Minibinder mutations against a bacterial ComFB family protein

The target was a bacterial late competence development protein of the ComFB family.

Target sequence: MQYVNFDSVKNYYESLVFQHICTHYAAEPEFQQPGTLEDIACLALNQLPSRYVRFAIDASFYLSADEQQDMHDAVRKAVDKAAEYVRSHPKAAVL

Starting binder sequence: GRKLSPEERRAIFYQVIGILREEYGIEFSYDEKLQLAMNFVALVNLYEKAKSRKEIHAAVEEVAGKFSDPRKQLFFYVAREFLLALN

Computed backbone of the complex, before any changes:
Amino acid sequence: MQYVNFDSVKNYYESLVFQHICTHYAAEPEFQQPGTLEDIACLALNQLPSRYVRFAIDASFYLSADEQQDMHDAVRKAVDKAAEYVRSHPKAAVL
Amino acid sequence: GRKLSPEERRAIFYQVIGILREEYGIEFSYDEKLQLAMNFVALVNLYEKAKSRKEIHAAVEEVAGKFSDPRKQLFFYVAREFLLALN
Repeated sequence: MQYVNFDSVKNYYESLVFQHICTHYAAEPEFQQPGTLEDIACLALNQLPSRYVRFAIDASFYLSADEQQDMHDAVRKAVDKAAEYVRSHPKAAVL
Repeated sequence: GRKLSPEERRAIFYQVIGILREEYGIEFSYDEKLQLAMNFVALVNLYEKAKSRKEIHAAVEEVAGKFSDPRKQLFFYVAREFLLALN
């Protein structure tokens, strides 16, 4: 049986979610407890549709402006909602 | 700026990656390249709507300003030179 490496299988939304969190939430005093930003990322990703690709870099060049805008809007809404949930539910379990 | 095909976007992206590697000794991981590609396409979309060199410079500063990593910022400054040369 041939060895298989799944590292190339990527959810396209992960990069967008991580960038949004780092840009808008990473410096906020209320989210400095270890694991909190990761919890926000998990909550946001679980609210977003799946977008798994193998050739994510090349796939990026085919995104239309409308598709990019829609993806960014979805990410913003999901992350902002996740951050508000974590703010109002300290130490809530994340799945 | 003029409309760029997916093939032109890919060609410019990898030329900039090559310049950073050869001229500056900078290499990016796969995940870093993915992040750069997504933001490069965002820059191209702004470039296509831009009507002046001033607007292209502003678009580059907007996209580059999202990064604290100077290696990633440099990517967008080199990409700017390619976009300015297209006209």

All structures and binding effects here are model predictions, and experiments might show something different.

The first trial put F13S and Y30A into the starting design, the initial template, and the predicted binder appeared to underperform it. Binder Phe13, in helix 1, had rested on target Ile57 and Phe61. Tyr30, in helix 2, had lain against target Lys10 and Ile57 and hydrogen-bonded to the Ala56 backbone. With these rings removed, the binder could not be placed reliably, perhaps for lack of nonpolar cover over Ile57.

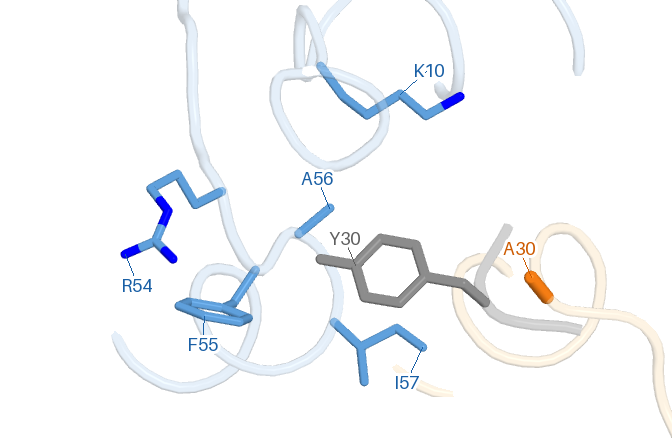
Y30A near target Lys10, Ala56 and Ile57, with the old side chain gray, the new one orange and target residues blue. Here and below, any dashes link polar atoms that lie close in one sampled model; the text follows the consensus of the predictions, so the two can differ.

Predicted binding after R10F and L34W was reduced. Binder Phe10 kept the arginine's contact with target Phe61 but set an uncharged ring against Asp58. In helix 2, Leu34 had fitted against target Ala56 and Ile57, whereas tryptophan left Ile57 and spread over Lys10, Asn11, Tyr12 and Ser15. The broader contact may have been a poorer fit.

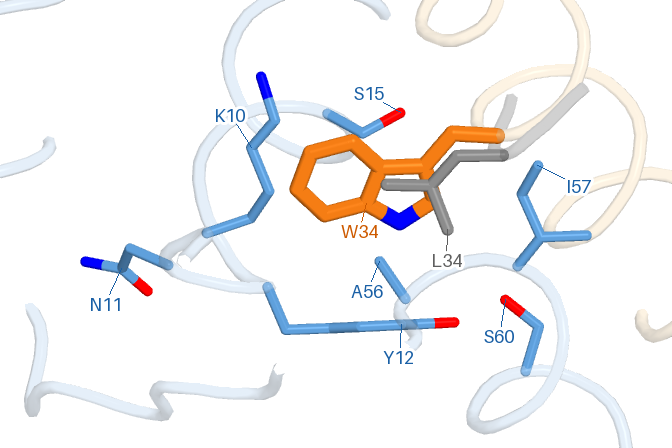
L34W among target Lys10, Asn11, Tyr12, Ser15, Ala56 and Ile57.

The E7R and N39D variant's modelled engagement with the target likely remained steady. Binder Glu7 had only grazed target Tyr62, and arginine found no lasting partner. Asp39 brushed target Gln19, which binder Gln35 now also met. Both mutated positions seemed peripheral enough to tolerate a change in charge, and the template was left unchanged.

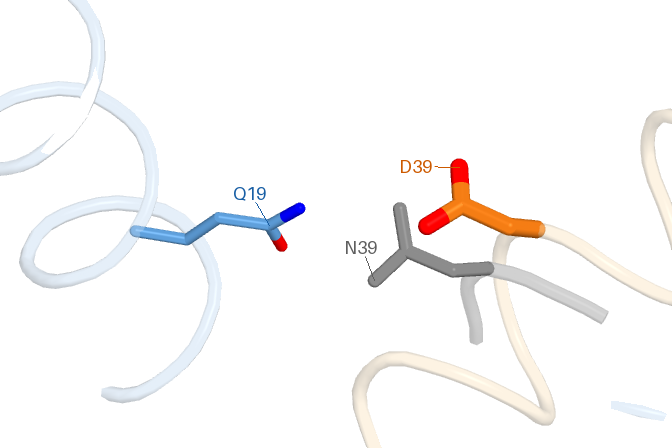
N39D beside target Gln19.

The R10W and F40H variant was predicted to engage the target less strongly than the template did. Binder Trp10 stayed on target Phe61 and hydrogen-bonded to Asp58, while His40 sat closer against Phe61 than the phenylalanine had. These added contacts did not explain the decline, though losing a positive charge near Asp58 could have contributed.

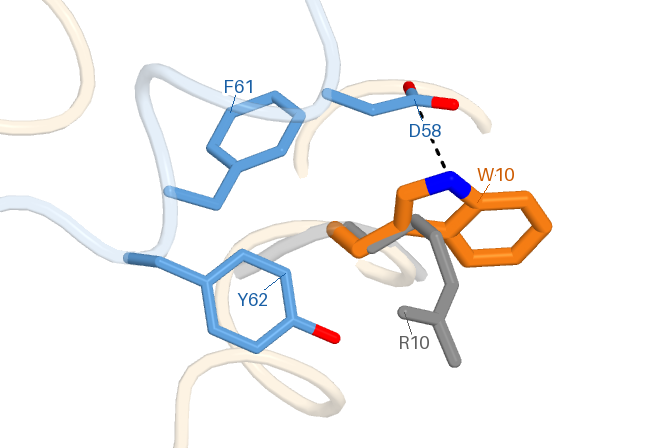
R10W with target Asp58, Phe61 and Tyr62.

Carrying N45F and R53K, the binder formed a predicted interaction stronger than the template's. In helix 2, Asn45 had rested only on target Ala65, while phenylalanine also covered Ser64 and Gln68. Position 53, in helix 3, had no stable target contact before or after, and binder Glu7 gained a hydrogen bond to target Tyr62. The ring burying more surface was the likelier cause, although it was not tested alone. This variant became the template.

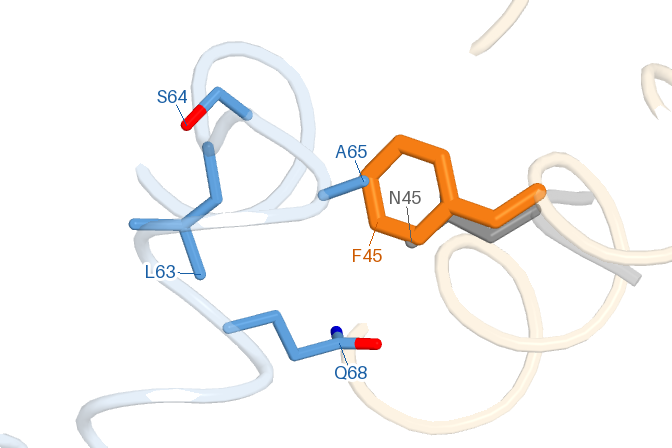
N45F against target Ser64, Ala65 and Gln68.

With E7V and D31Y, the computed affinity stayed about where it was. Val7 gave up the hydrogen bond to target Tyr62, and Tyr31 traded a salt bridge with target Lys10 for contact with Ser15. Binder Tyr30 also lost its hold on target Lys10 and the Ala56 backbone. These polar links may have been worth little, as is common where water competes for them. Neither mutation was kept.

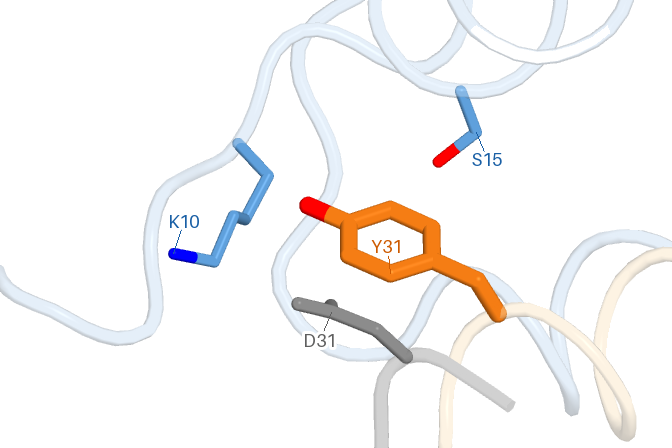
D31Y near target Lys10 and Ser15.

With K33W and L34Y in place, the modelled binder appeared to fall short of the template. Trp33 lay on target Ile57, as the lysine had. Tyr34 left Ile57, reaching target Ser15 and Tyr12 and hydrogen-bonding to the latter's backbone, while binder Met38 lost contact with those same residues. As with tryptophan, a large ring at position 34 seemed to fit poorly, here possibly displacing a neighbor.

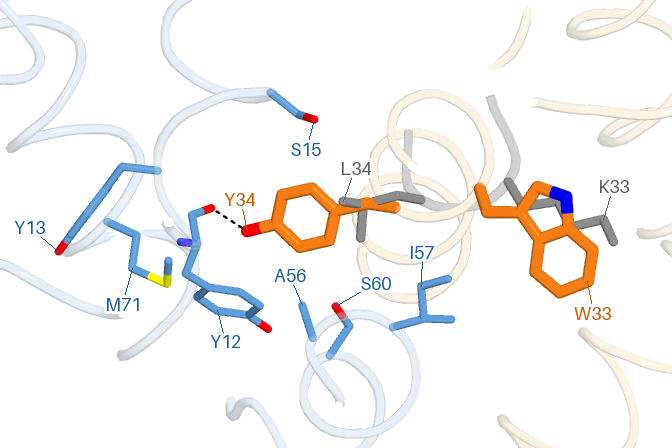
L34Y and K33W with target Tyr12, Ser15, Ala56 and Ile57.

Predicted binding after A37S and N39D was essentially unchanged. Ser37, in helix 2, kept the alanine's contact with target Phe61 and added a hydrogen bond to Ser60. Asp39 only skimmed target Gln19, like the asparagine. Serine was apparently small enough to fit, but its bond may only have repaid the cost of shedding water. The template stayed the same.

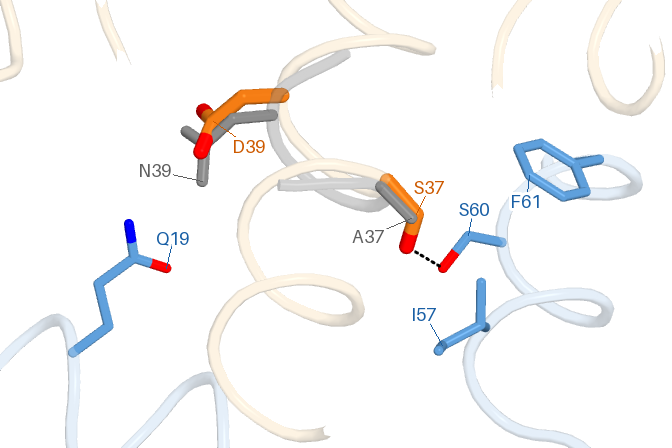
A37S and N39D near target Gln19, Ser60 and Phe61.

The R9V and A37V variant's computed engagement likely faded. Binder Arg9, in helix 1, had hydrogen-bonded to the backbone of target Phe61 and Leu63, which a valine side chain cannot do. Val37 touched target Ile57 and Ser60 as well as Phe61, but binder Phe13 came off Ile57. The lost bonds, crowding by the branched Val37, or both could have been responsible.

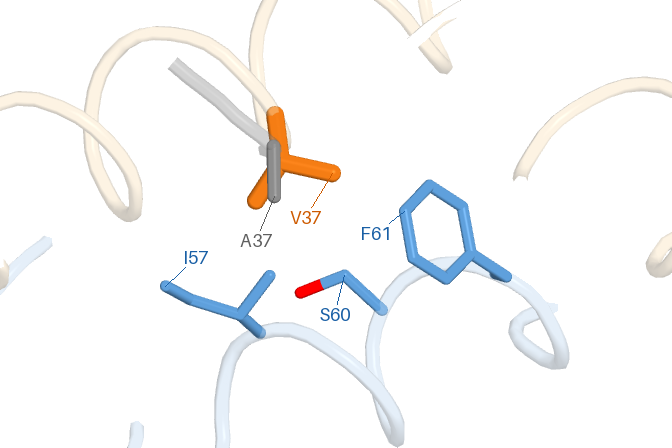
A37V against target Ile57, Ser60 and Phe61.

The R9E and R10I variant was expected to bind less strongly than the template. Glu9 still touched target Phe61 but could not donate the arginine's hydrogen bonds to the backbone. In this template, binder Arg10 formed a salt bridge with target Asp58, which isoleucine lost while lying on Phe61 and Tyr62. Nonpolar contact apparently did not make up for removing positive charge from this stretch of helix 1.

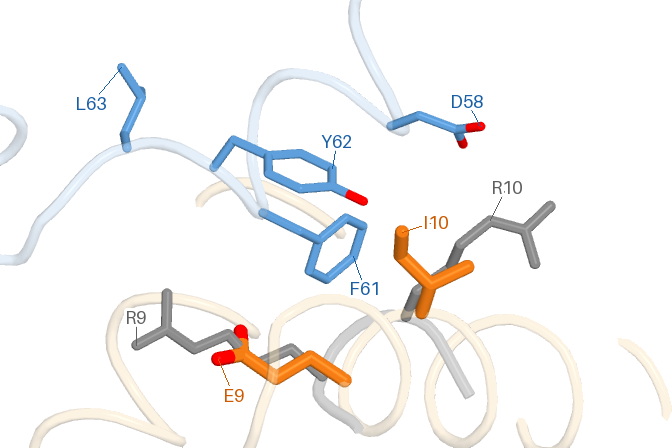
R10I and R9E with target Asp58, Phe61, Tyr62 and Leu63.

Carrying R10K and M38Q, the binder formed a modelled interaction stronger than that of the template. Binder Lys10 preserved the salt bridge to target Asp58 and the contact with Phe61. In helix 2, Gln38 lay on target Tyr12 and Leu16 as methionine had, losing contact with Ser15 and Gln68 but hydrogen-bonding to the Tyr12 backbone. An amide of similar length plausibly suited this partly polar patch, though the lysine may have helped too. Both mutations went into the template.

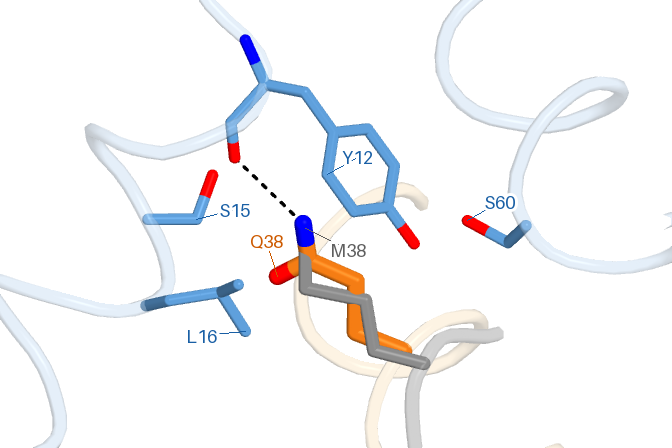
M38Q beside target Tyr12, Ser15 and Leu16.

With R9K and Q38E, the predicted affinity fell sharply. Lys9 kept the hydrogen bond to the target Phe61 backbone but lost the one to Leu63. Glu38 left target Leu16 and the Tyr12 backbone, bonding instead to the Tyr12 side chain and His72. Binder Asp31 also lost its salt bridge to target Lys10. Though chemically modest, the swaps removed arginine's forked donor group and put a charge where a neutral side chain had nestled, and either could have been costly.

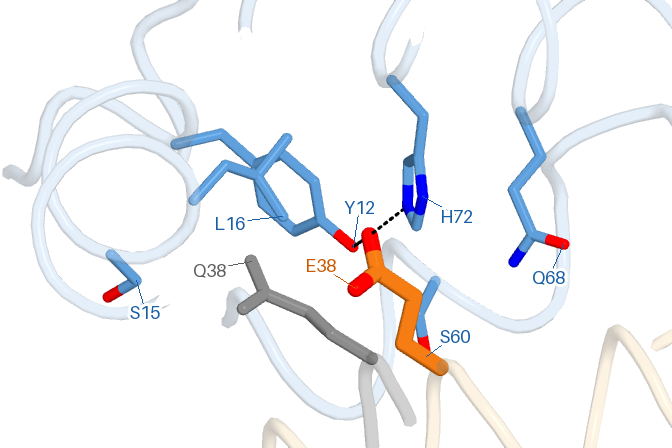
Q38E among target Tyr12, Leu16, Gln68 and His72.

With L34R and Q38L in place, the binder appeared to underperform the template by a wide predicted margin. Arg34 retained contact with target Ala56 and Ile57 and bonded to the Asn11 backbone, but brought its positive charge close to target Lys10, whose salt bridge with binder Asp31 disappeared. Leu38 touched target Leu16 and Gln68 but lost Tyr12 altogether. Charge repulsion and the departure from Tyr12 were both plausible causes.

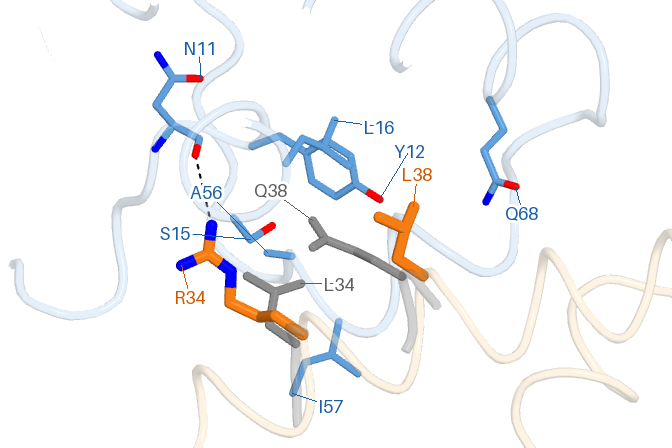
L34R and Q38L with target Asn11, Tyr12, Leu16, Ala56, Ile57 and Gln68.

Predicted binding after E7L and V41K was greatly reduced, and no dependable arrangement of the complex emerged. Binder Glu7 had been marginal at target Tyr62, whereas Val41, in helix 2, had sat against target Ser60 and Phe61. Since position 7 had tolerated arginine and valine, the likelier problem was a long, charged lysine forced into a snug nonpolar site.

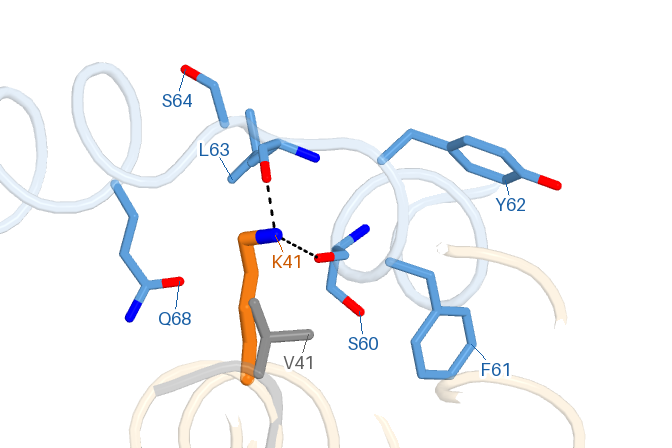
V41K near target Ser60, Phe61 and Leu63.

The V16T and L46K variant's modelled engagement likely intensified. Neither position, in helices 1 and 2 respectively, held a stable target contact before or after. Binder Leu34 gained contact with target Ser15, while Gln38 lost its bond to the Tyr12 backbone. The contacts did not explain the gain, which may have come indirectly through the binder's own fold. This variant became the template.

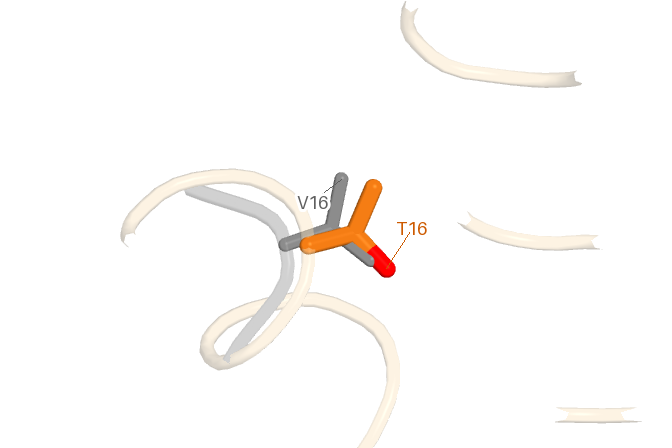
V16T, with no target residue close enough to be drawn.

The L34N and Q35Y variant was predicted to engage the target far less strongly than the template did. Asn34 hydrogen-bonded to target Ser15 and stayed on Ala56, but no longer reached Ile57. Tyr35 kept the glutamine's contact with target Gln19 and added Ser15. Binder Phe13 and Ala37 moved onto Ile57, yet apparently could not stand in for the leucine, although the tyrosine may have shared the blame.

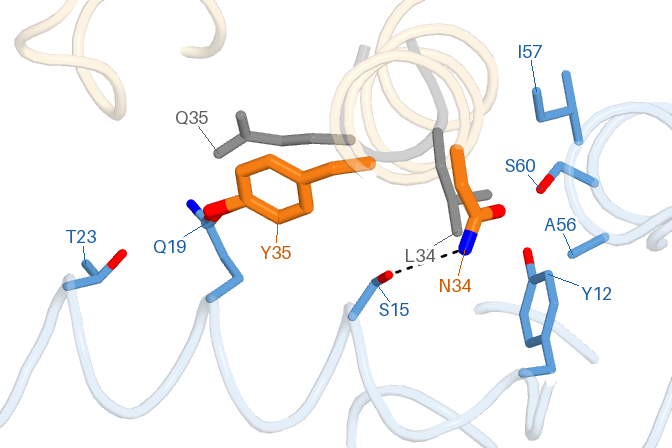
L34N and Q35Y with target Ser15, Gln19, Ala56 and Ile57.

The best design overall carried R10K, V16T, M38Q, N45F, L46K and R53K. It was predicted to bind far better than the starting design, with a confidently modelled interface.

Final binder sequence: GRKLSPEERKAIFYQTIGILREEYGIEFSYDEKLQLAQNFVALVFKYEKAKSKKEIHAAVEEVAGKFSDPRKQLFFYVAREFLLALN

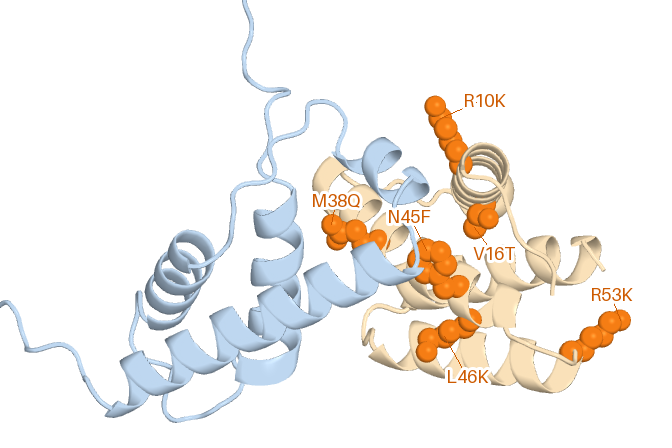
The final complex, with the target pale blue, the binder pale orange and side chains that differ from the start as orange spheres.

The predictions favored close, largely nonpolar cover of target Phe61 and Ile57. In the final binder, Phe13, Tyr14, Ala37 and Val41 surrounded Phe61, while Tyr30, Lys33 and Leu34 lay on Ile57. Position 34 seemed to need a medium aliphatic side chain, since every variant with an aromatic, charged or polar replacement fared worse. A small residue suited position 37, and a compact nonpolar one position 41. Because mutations were always tried in pairs, these single-position preferences remained inferences.

Around that core, the predictions favored arginine at binder position 9 for the target Phe61 and Leu63 backbone, and a positive residue at position 10 for Asp58. They also favored a ring at position 45 over target Ser64, Ala65 and Gln68, and a neutral amide at position 38, where the final glutamine lay on target Tyr12 and Leu16 and hydrogen-bonded to Tyr12, Ser15 and Gln19. Binder positions 7, 31 and 39 appeared more forgiving. The predictions argued against stripping the rings from binder positions 13 and 30 together, placing charge at 38 or 41, and pointing a positive side chain toward target Lys10.